Substitutions in an antibody Fv against an HMA domain

The target was a protein from the Terrabacteria group containing a heavy-metal-associated (HMA) domain. The site was a largely acidic surface formed by helices and their neighbouring loops.

Target sequence: MTSPSTSGSCCSSDGSCGSATAADGQGVGVTTVYKVSGMTCGHCEGAVSKEISALDGVTAVKAVAASGEVTVTSGAPLEEEAVRAAVDEAGYELVGTA

Starting Fv: VH: QVQLKESGPGLVAPSQSLSITCTVSGFSLSLHRANWVRQPPGKGLEWLGMIDRNGSTEYNSALKSRLSISKDNSKSQVFLKMNSLHTDDTARYYCARRTGLGFQYWGQGTTLTVSS VL: DIQMTQSPASLSASVGETVTITCRASGNIDDELAWYQQKQGKSPQLLVYYGDHLFDGVPSRFSGSGSGTQYSLKINSLQPEDFGSYYCQHNFDYPLTFGGGTKLEIK

In silico complex, binder last:
């Protein structure tokens, strides 16, 4: 990875990758909650967040290891296979949507 | 299942160019990164470079001027090219897939000998 | 670029002993450190990630520790199958680099 890493601490509980739904003014944007298995602490939240943030159209990501939930805001619905590959690249497994 | 397999010329003369192909299966190069790592006989591992999903690359700083990594997503192939070969480029060349955990998936490697 | 200094370069030990291999990064790698085992004639295999997380299927006699720039791999109760080479590697930033390796020989 070429990005500066913020994953050195245990997963930031304040993954403030924006949780705003599409209701912010213009109604553009989709929020989807994914279930990801294997996240055990702060490194995994950071890794998943970075990989999903690199997908086209993603504007916000919040990963929470305790629940296994990853909230993603994007301009249009994301291809599940692209999200799965991003989660796989982080080292974890996409198990579904919430 | 994820698999990677390297194929190369085996023996090349000094000053010539190396071309090695990695054929992958069980994952898509349009969605996943690929890496090259080499190991000279009896020596350690040396990362050579990476090609990202969108085709952008990163290289080992010491070898950057001689390296080129490219791919063909539709053929599931990653290519390593190295110019101006020296005898100390003799090594086993691996392609590998790295995740946030590390290099989880490795090919068996292919040996390159650079000798006149 | 971040350089990894691994020690010792070689190590001989008896079955049942405990050994420790160390790895020092030339800059902070934020626990982005992996350890690999390589048996003679085979590809490397991931043992430890994030400095102290054991990869799935790796025996519990292996453990990693450390933070910042200083990391260790410990092998308790050494077994004959633990013979081989060990490498550390950082995943913090490009370029990626490996330590020089440790060759572990069982007496």
């Amino acid at each position: 990875m070429t990005s500066p890493s913020t994953s050195g601490s245990c997963c930031s509980s304040d993954g403030s990758c924006g949780s705003a739904t599409a209701a912010d003014g213009q109604g553009v944007g989709v929020t989807t909650v994914y279930k990801v298995s294997g996240m055990t602490c702060g490194h995994c939240e950071g890794a998943v967040s970075k990989e999903i943030s690199a997908l086209d159209g993603v504007t916000a990501v919040k990963a929470v290891a305790a629940s296994g939930e990853v909230t993603v805001t994007s301009g249009a619905p994301l291809e599940e296979e692209a999200v799965r590959a991003a989660v796989d690249e982080a080292g974890y497994e996409l198990v579904g949507t919430a | 299942q994820v698999q990677l397999k390297e194929s190369g010329p085996g023996l090349v003369a000094p000053s010539q160019s190396l071309s090695i192909t990695c054929t992958v299966s069980g994952f898509s190069l349009s969605l996943h990164r690929a890496n090259w790592v080499r190991q000279p006989p009896g020596k350690g591992l040396e990362w050579l470079g990476m090609i990202d999903r969108n085709g952008s690359t990163e290289y080992n700083s010491a070898l950057k001027s001689r390296l080129s990594i490219s791919k063909d997503n539709s053929k599931s192939q990653v290519f390593l090219k190295m110019n101006s070969l020296h005898t100390d480029d003799t090594a086993r060349y691996y392609c590998a897939r790295r995740t946030g955990l590390g290099f989880q998936y490795w090919g068996q490697g292919t040996t390159l000998t650079v000798s006149s | 670029d971040i350089q990894m200094t691994q020690s010792p370069a070689s190590l001989s030990a008896s079955v049942g002993e405990t050994v420790t291999i160390t790895c020092r990064a030339s800059g902070n790698i934020d626990d982005e450190l992996a350890w690999y085992q390589q048996k003679q004639g085979k590809s490397p295999q991931l043992l430890v990630y994030y400095g102290d997380h054991l990869f799935d299927g790796v025996p519990s006699r292996f453990s990693g520790s450390g933070s910042g720039t200083q990391y260790s791999l410990k092998i308790n109760s050494l077994q004959p199958e633990d013979f081989g080479s060990y490498y550390c590697q950082h995943n913090f930033d490009y370029p990626l680099t490996f330590g020089g390796g440790t060759k572990l020989e069982i007496k």

All structures and binding effects here were computed, and confirming them would take experiments. Numbering is sequential along each chain; binder residues carry VH or VL, and unprefixed residues are the target's.

At the start, the interface centred on E89, which formed salt bridges with VH R33 and VH R97 and hydrogen bonds with VH H32 and the backbone of VH G100. VH R33 and VH R53 paired with E51, VH L31 lay against E81 and A85, and VL D31 and VL Y50 rested on H43. Each step was compared with the parent, the best design up to that point.

1. The first substitutions were H to Y at position 32 and T to R at position 99, both in VH, and predicted affinity improved. VH Y32 kept the histidine's packing against A85 and E89 but hydrogen-bonded to D88 instead of E89. Where the threonine had only grazed the surface, VH R99 formed a salt bridge with D88 and bonded to its backbone. Longer side chains able to donate hydrogen bonds plausibly suited this aspartate, though neither could be credited alone. Both were carried forward.

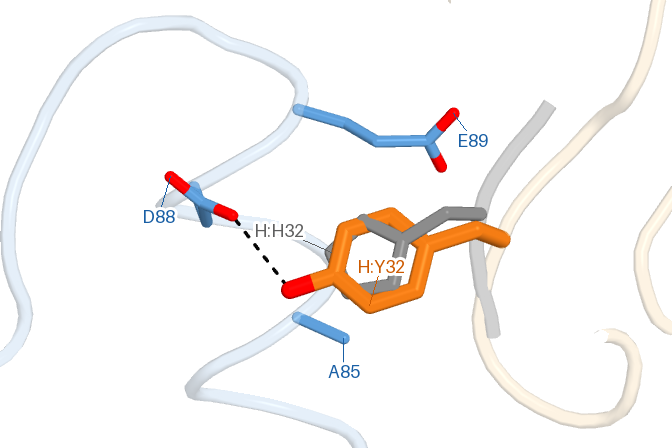
VH H to Y at position 32 beside A85, D88 and E89, with the old side chain gray, the new one orange and target residues blue. Throughout, dashed lines are the polar contacts of just the one model drawn; only those that persist from model to model count as bonds in the text.

2. The binder received R to T at position 99 of VH, with D to G at position 31 and G to A at position 51 of VL, and computed binding was about unchanged. VH T99 gave up D88, VL G31 largely released H43, and VL position 51 stayed off the target. New hydrogen bonds from VL E32 to H43 and VL Y50 to Y92 may have compensated. The parent was kept.

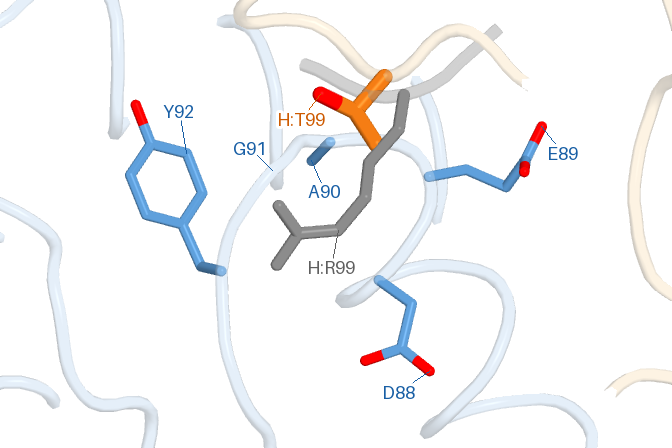
VH R to T at position 99, with the target stretch from D88 to Y92.

3. In VH, Y to M at position 32 with R to T at position 99 sharply reduced predicted binding. VH M32 merely brushed E89, VH T99 made only glancing contacts, and the Fv shifted on the target. Both positions had lost their polar bonds to D88, and a flexible methionine was probably a poor replacement for a ring lying against the helix.

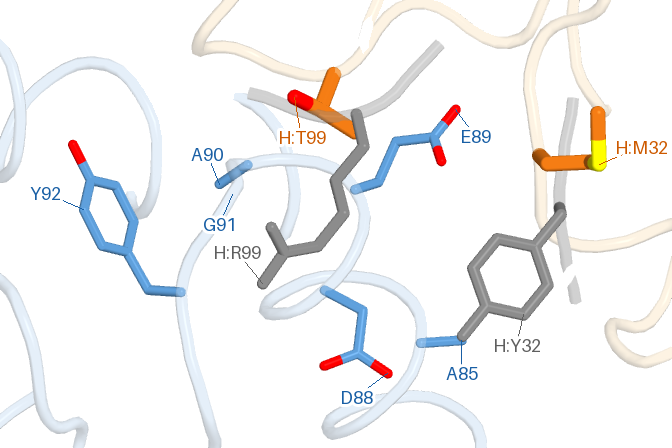
VH Y to M at position 32 and R to T at position 99, near A85, D88, E89 and G91.

4. The binder bearing Y to L at position 32 and R to T at position 99 of VH was predicted to engage the target less tightly than the parent. VH L32 still covered A85 and E89, and VH T99 touched G91, but neither held D88. Only position 32 distinguished this design from that of step 3, so leucine was the milder replacement, perhaps because it preserved more packing.

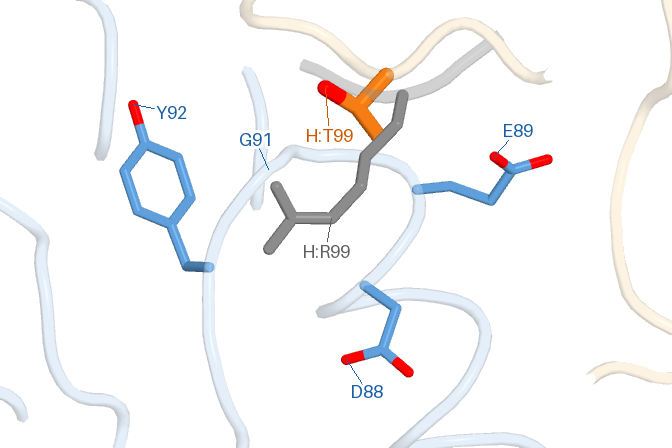
VH R to T at position 99, alongside D88, E89, G91 and Y92.

5. Together, Y to H at position 32, G to A at position 100 and Q to I at position 104 of VH pushed modelled binding downward. VH H32 moved its hydrogen bond from D88 back to E89. VH A100 kept the backbone bond to E89 and added contact with A90, while VH position 104 remained clear of the target. Losing the tyrosine was a reasonable suspect, although the salt bridges from VH R53 to E89 and VH R98 to E51 also went.

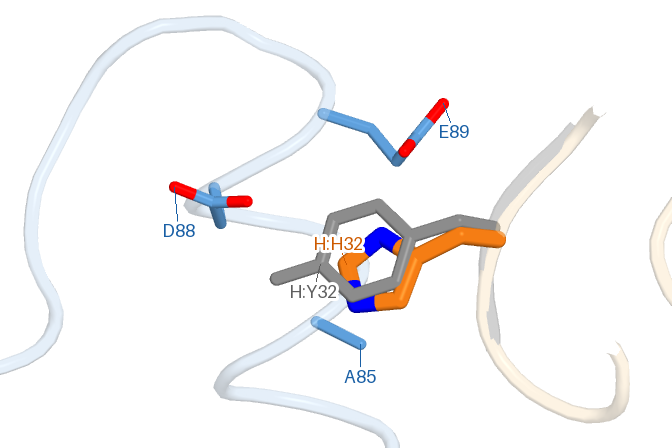
VH Y to H at position 32 near A85, D88 and E89, with the parent superposed on the new pose.

6. A variant with H to I at position 53 and N to D at position 91 of VL was set against the parent, and its predicted binding was about the same. VL I53 traded a faint contact with C41 for packing against H43, and the backbone of VL D91 bonded to K50, which the asparagine had scarcely reached. These peripheral contacts brought no evident benefit, and neither substitution was kept.

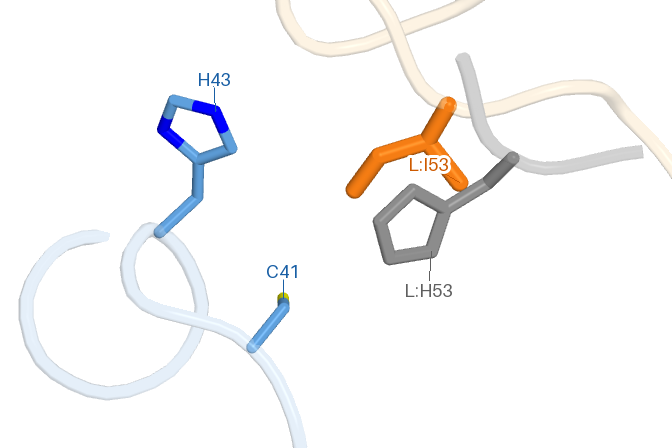
VL H to I at position 53, beside C41 and H43.

7. Next came L to F at position 31 of VH and Y to I at position 50 of VL, with predicted affinity roughly maintained. VH F31 kept E81 and A82 but exchanged A85 for E79. VL I50 held H43 and let go of A47, and VH R53 lost its salt bridge to E51. Both substituted positions seemed able to accept another sizeable hydrophobic side chain, but the parent stayed.

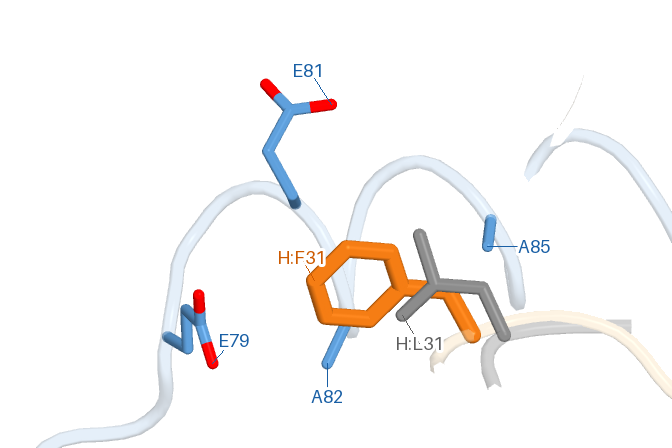
VH L to F at position 31, among E79, E81, A82 and A85.

8. The binder was given L to H at position 31 and R to K at position 33 of VH, plus E to D at position 32 of VL, and the computed outcome was a decline. VH H31 left A85 and hydrogen-bonded to E79. VH K33 retained the salt bridge to E51 but not to E89, and the shorter VL D32 lost the one to K50. Preserving charge was apparently not enough; arginine's broad guanidinium group may span neighbouring carboxylates better than lysine's amine.

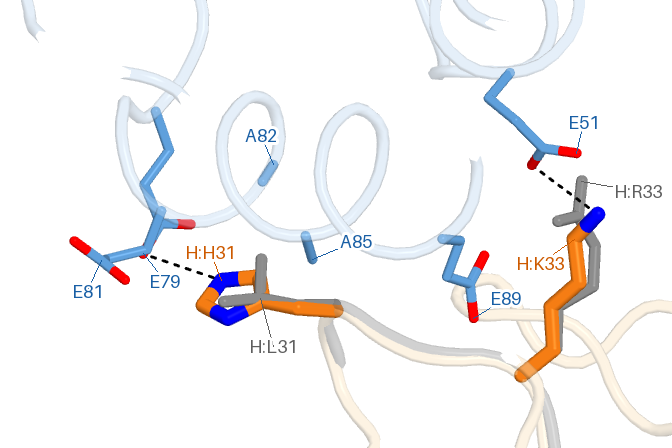
VH L to H at position 31 and R to K at position 33 near E51, E79, A85 and E89, with the parent superposed on the new pose.

9. In this binder, R to M at position 99 of VH with F to Y at position 92 of VL reduced predicted binding. Methionine, with no charge or side-chain donor, could not reproduce the arginine's bonds to D88, and VH R97 lost its salt bridge there too. VL Y92 dropped the backbone bond to K50. Since step 2 had tolerated losing VH R99, the cost here may have reflected a lack of compensating contacts, or the VL substitution.

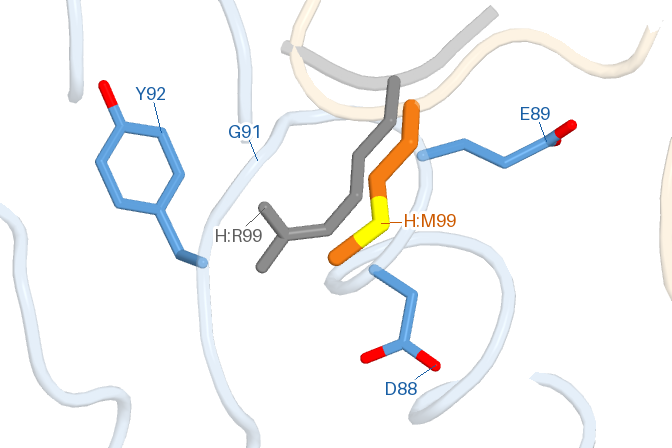
VH R to M at position 99, facing D88, E89, G91 and Y92.

10. The binder bearing only G to A at position 100 of VH was predicted to hold the target more tightly than the parent. The backbone bond to E89 persisted and VH R99 settled against E89, while VH R98 lost E51 and VL Y50 lost A47. Those contacts did not readily explain the gain; alanine may have steadied CDR-H3 by restricting its backbone. It was carried forward, and its success suggested that its companions had caused the decline in step 5.

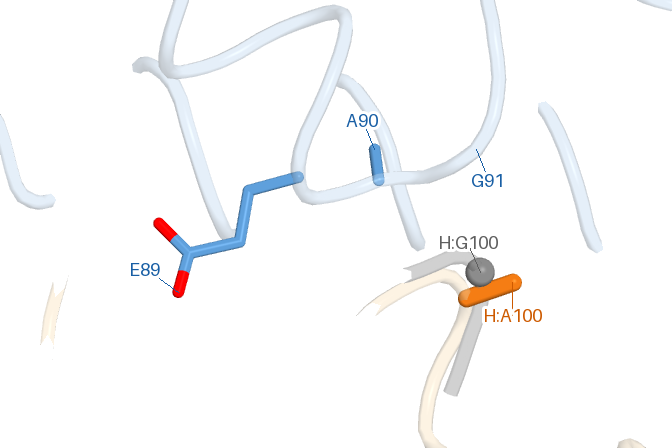
VH G to A at position 100, next to E89, A90 and G91.

11. On its own, F to L at position 92 of VL left modelled binding essentially where it was. Either residue bonded to K50 through its own backbone, which probably explained why the aromatic ring was dispensable. The parent retained its phenylalanine.

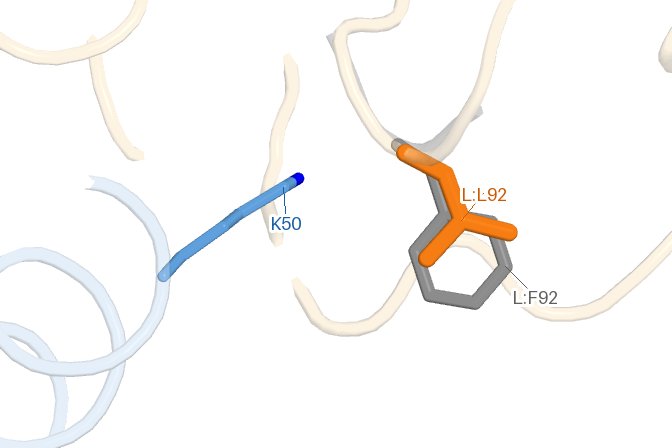
VL F to L at position 92, beside K50.

12. A variant with L to N at position 31 of VH and Y to V at position 50 of VL was compared with the parent, and its computed binding was inferior. The leucine had rested on A82 and A85, whereas polar VH N31 only skimmed them. VL V50 still reached H43. Poorer cover of the alanine methyl groups was the likelier cause, though the small valine could have contributed.

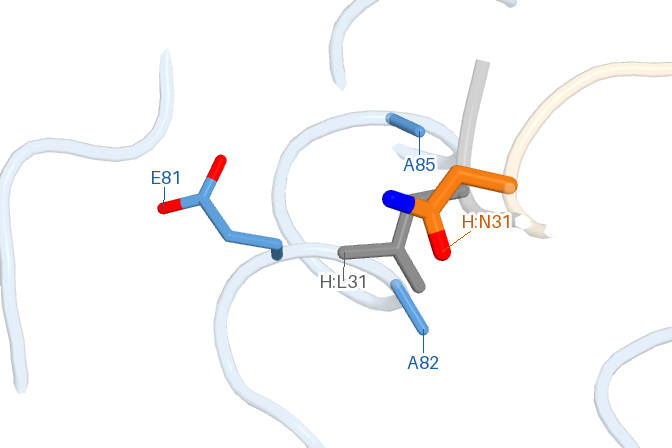
VH L to N at position 31, near E81, A82 and A85.

13. This step combined L to Y at position 31 and Y to F at position 32 of VH with Y to F at position 50 of VL, and predicted affinity worsened. VH Y31 added a hydrogen bond to E79, and VL F50 added contact with A47. However, VH F32, lacking the hydroxyl, lost the bond to D88 and also left E89, while VH R53 lost its salt bridges. Gains at the rim apparently did not cover losses at the centre.

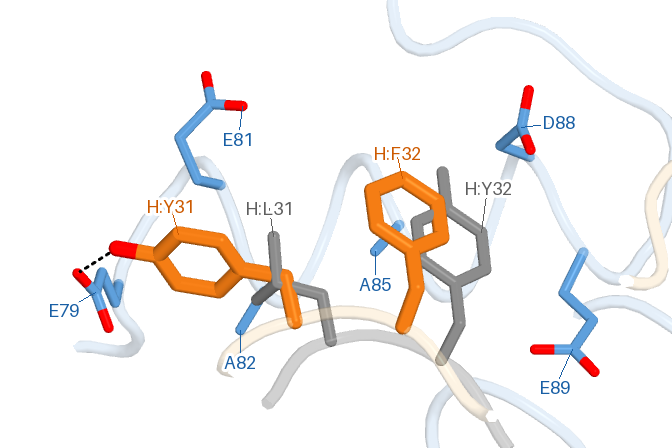
VH L to Y at position 31 and Y to F at position 32, with E79, A85, D88 and E89.

14. VH received R to K at position 53, R to T at position 99 and L to K at position 101, and the predicted outcome was an improvement. VH K53 surrendered the salt bridges to E51 and E89, and VH T99 released D88 while staying against E89 and G91. Unlike the leucine, which had no lasting contact, VH K101 lay along G91 and Y92 and hydrogen-bonded to the G91 backbone. VH R33 and VH A100 also gained packing against E89 and A90, respectively. Lysine's long stem and amine suit an exposed loop, and the closer fit may have outweighed the lost ion pairs, though no substitution was isolated. All three were carried forward.

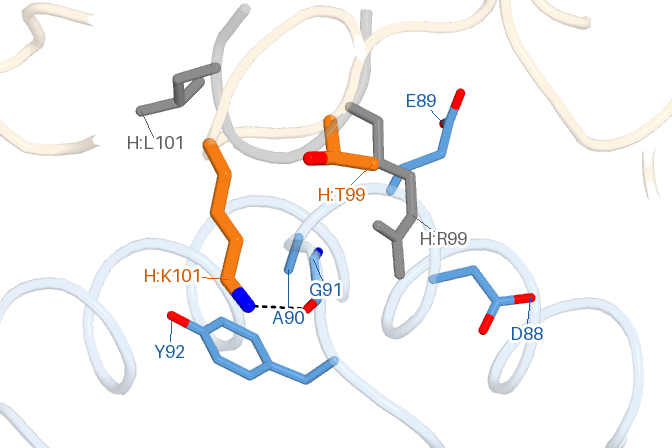
VH R to T at position 99 and L to K at position 101, along D88 to Y92.

15. In VH, Y to V at position 32, T to N at position 99 and A to F at position 100 greatly reduced predicted binding. VH V32 reached only E89, abandoning A85 and D88. VH N99 gained a bond to the D88 backbone, and VH F100 extended to A47, but VH R33 lost its packing against E89. The missing tyrosine probably mattered, and the bulky phenylalanine may also have disturbed the fit.

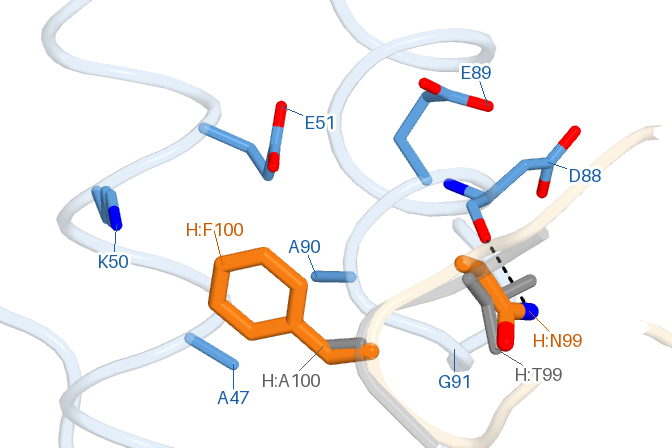
VH T to N at position 99 and A to F at position 100, near A47, D88, E89 and A90.

16. The binder bearing Y to W at position 32, R to A at position 33 and T to E at position 99 of VH was predicted to engage far less tightly than the parent. It adopted a different pose, with VH W32 hydrogen-bonding to E81 instead of D88. VH A33 lost all the arginine's contacts with E51 and E89, and VH E99 placed a carboxylate near D88. Removing a positive charge and adding a negative one probably both worked against this acidic surface.

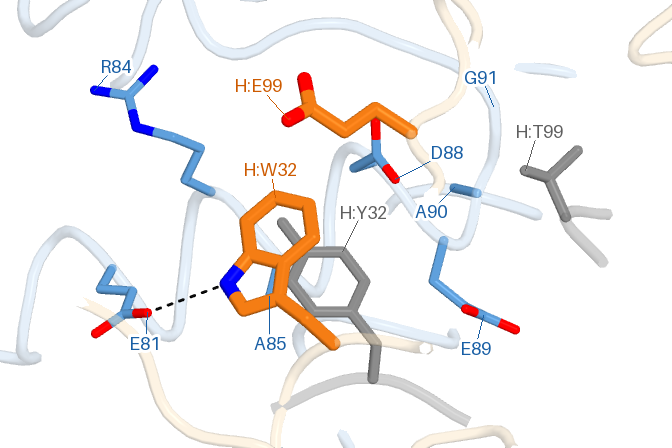
VH Y to W at position 32 and T to E at position 99, near E81, R84, D88 and E89.

The best design was that of step 14, predicted to bind far better than the start, with a confidently modelled interface. It differed only in VH: H to Y at position 32, R to K at position 53, G to A at position 100 and L to K at position 101.

Final Fv: VH: QVQLKESGPGLVAPSQSLSITCTVSGFSLSLYRANWVRQPPGKGLEWLGMIDKNGSTEYNSALKSRLSISKDNSKSQVFLKMNSLHTDDTARYYCARRTAKGFQYWGQGTTLTVSS VL: DIQMTQSPASLSASVGETVTITCRASGNIDDELAWYQQKQGKSPQLLVYYGDHLFDGVPSRFSGSGSGTQYSLKINSLQPEDFGSYYCQHNFDYPLTFGGGTKLEIK

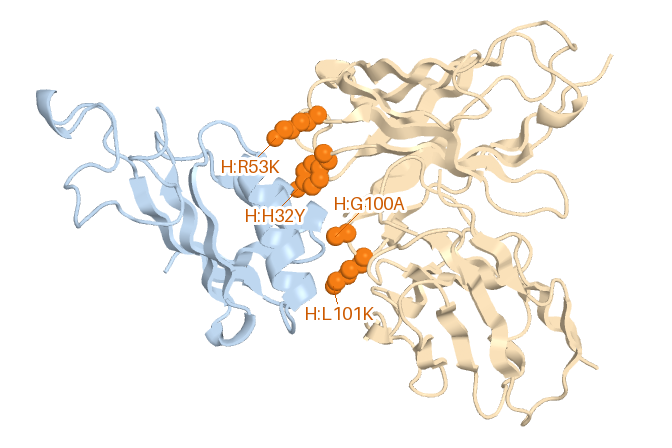
The final complex, with the target pale blue, the binder pale orange and side chains that differ from the start as orange spheres.

The predictions favored a binder that gripped the target from A85 to Y92 with CDR-H1 and CDR-H3. That meant tyrosine at VH position 32, with its ring on the helix and its hydroxyl at D88, and arginine at VH position 33, spanning E51 and E89. Every design replacing either fared worse, though always alongside other substitutions. Alanine at VH position 100 was the only gain shown in isolation. Threonine or arginine could serve at VH position 99, and lysine at VH position 101 reached the G91 backbone. At the rim, sizeable hydrophobic or aromatic side chains suited VH position 31, near A82, and VL position 50, against H43. The predictions argued against a small polar residue at VH position 31, an acid facing D88 and possibly bulk at VH position 100, and against trading central contacts for peripheral ones.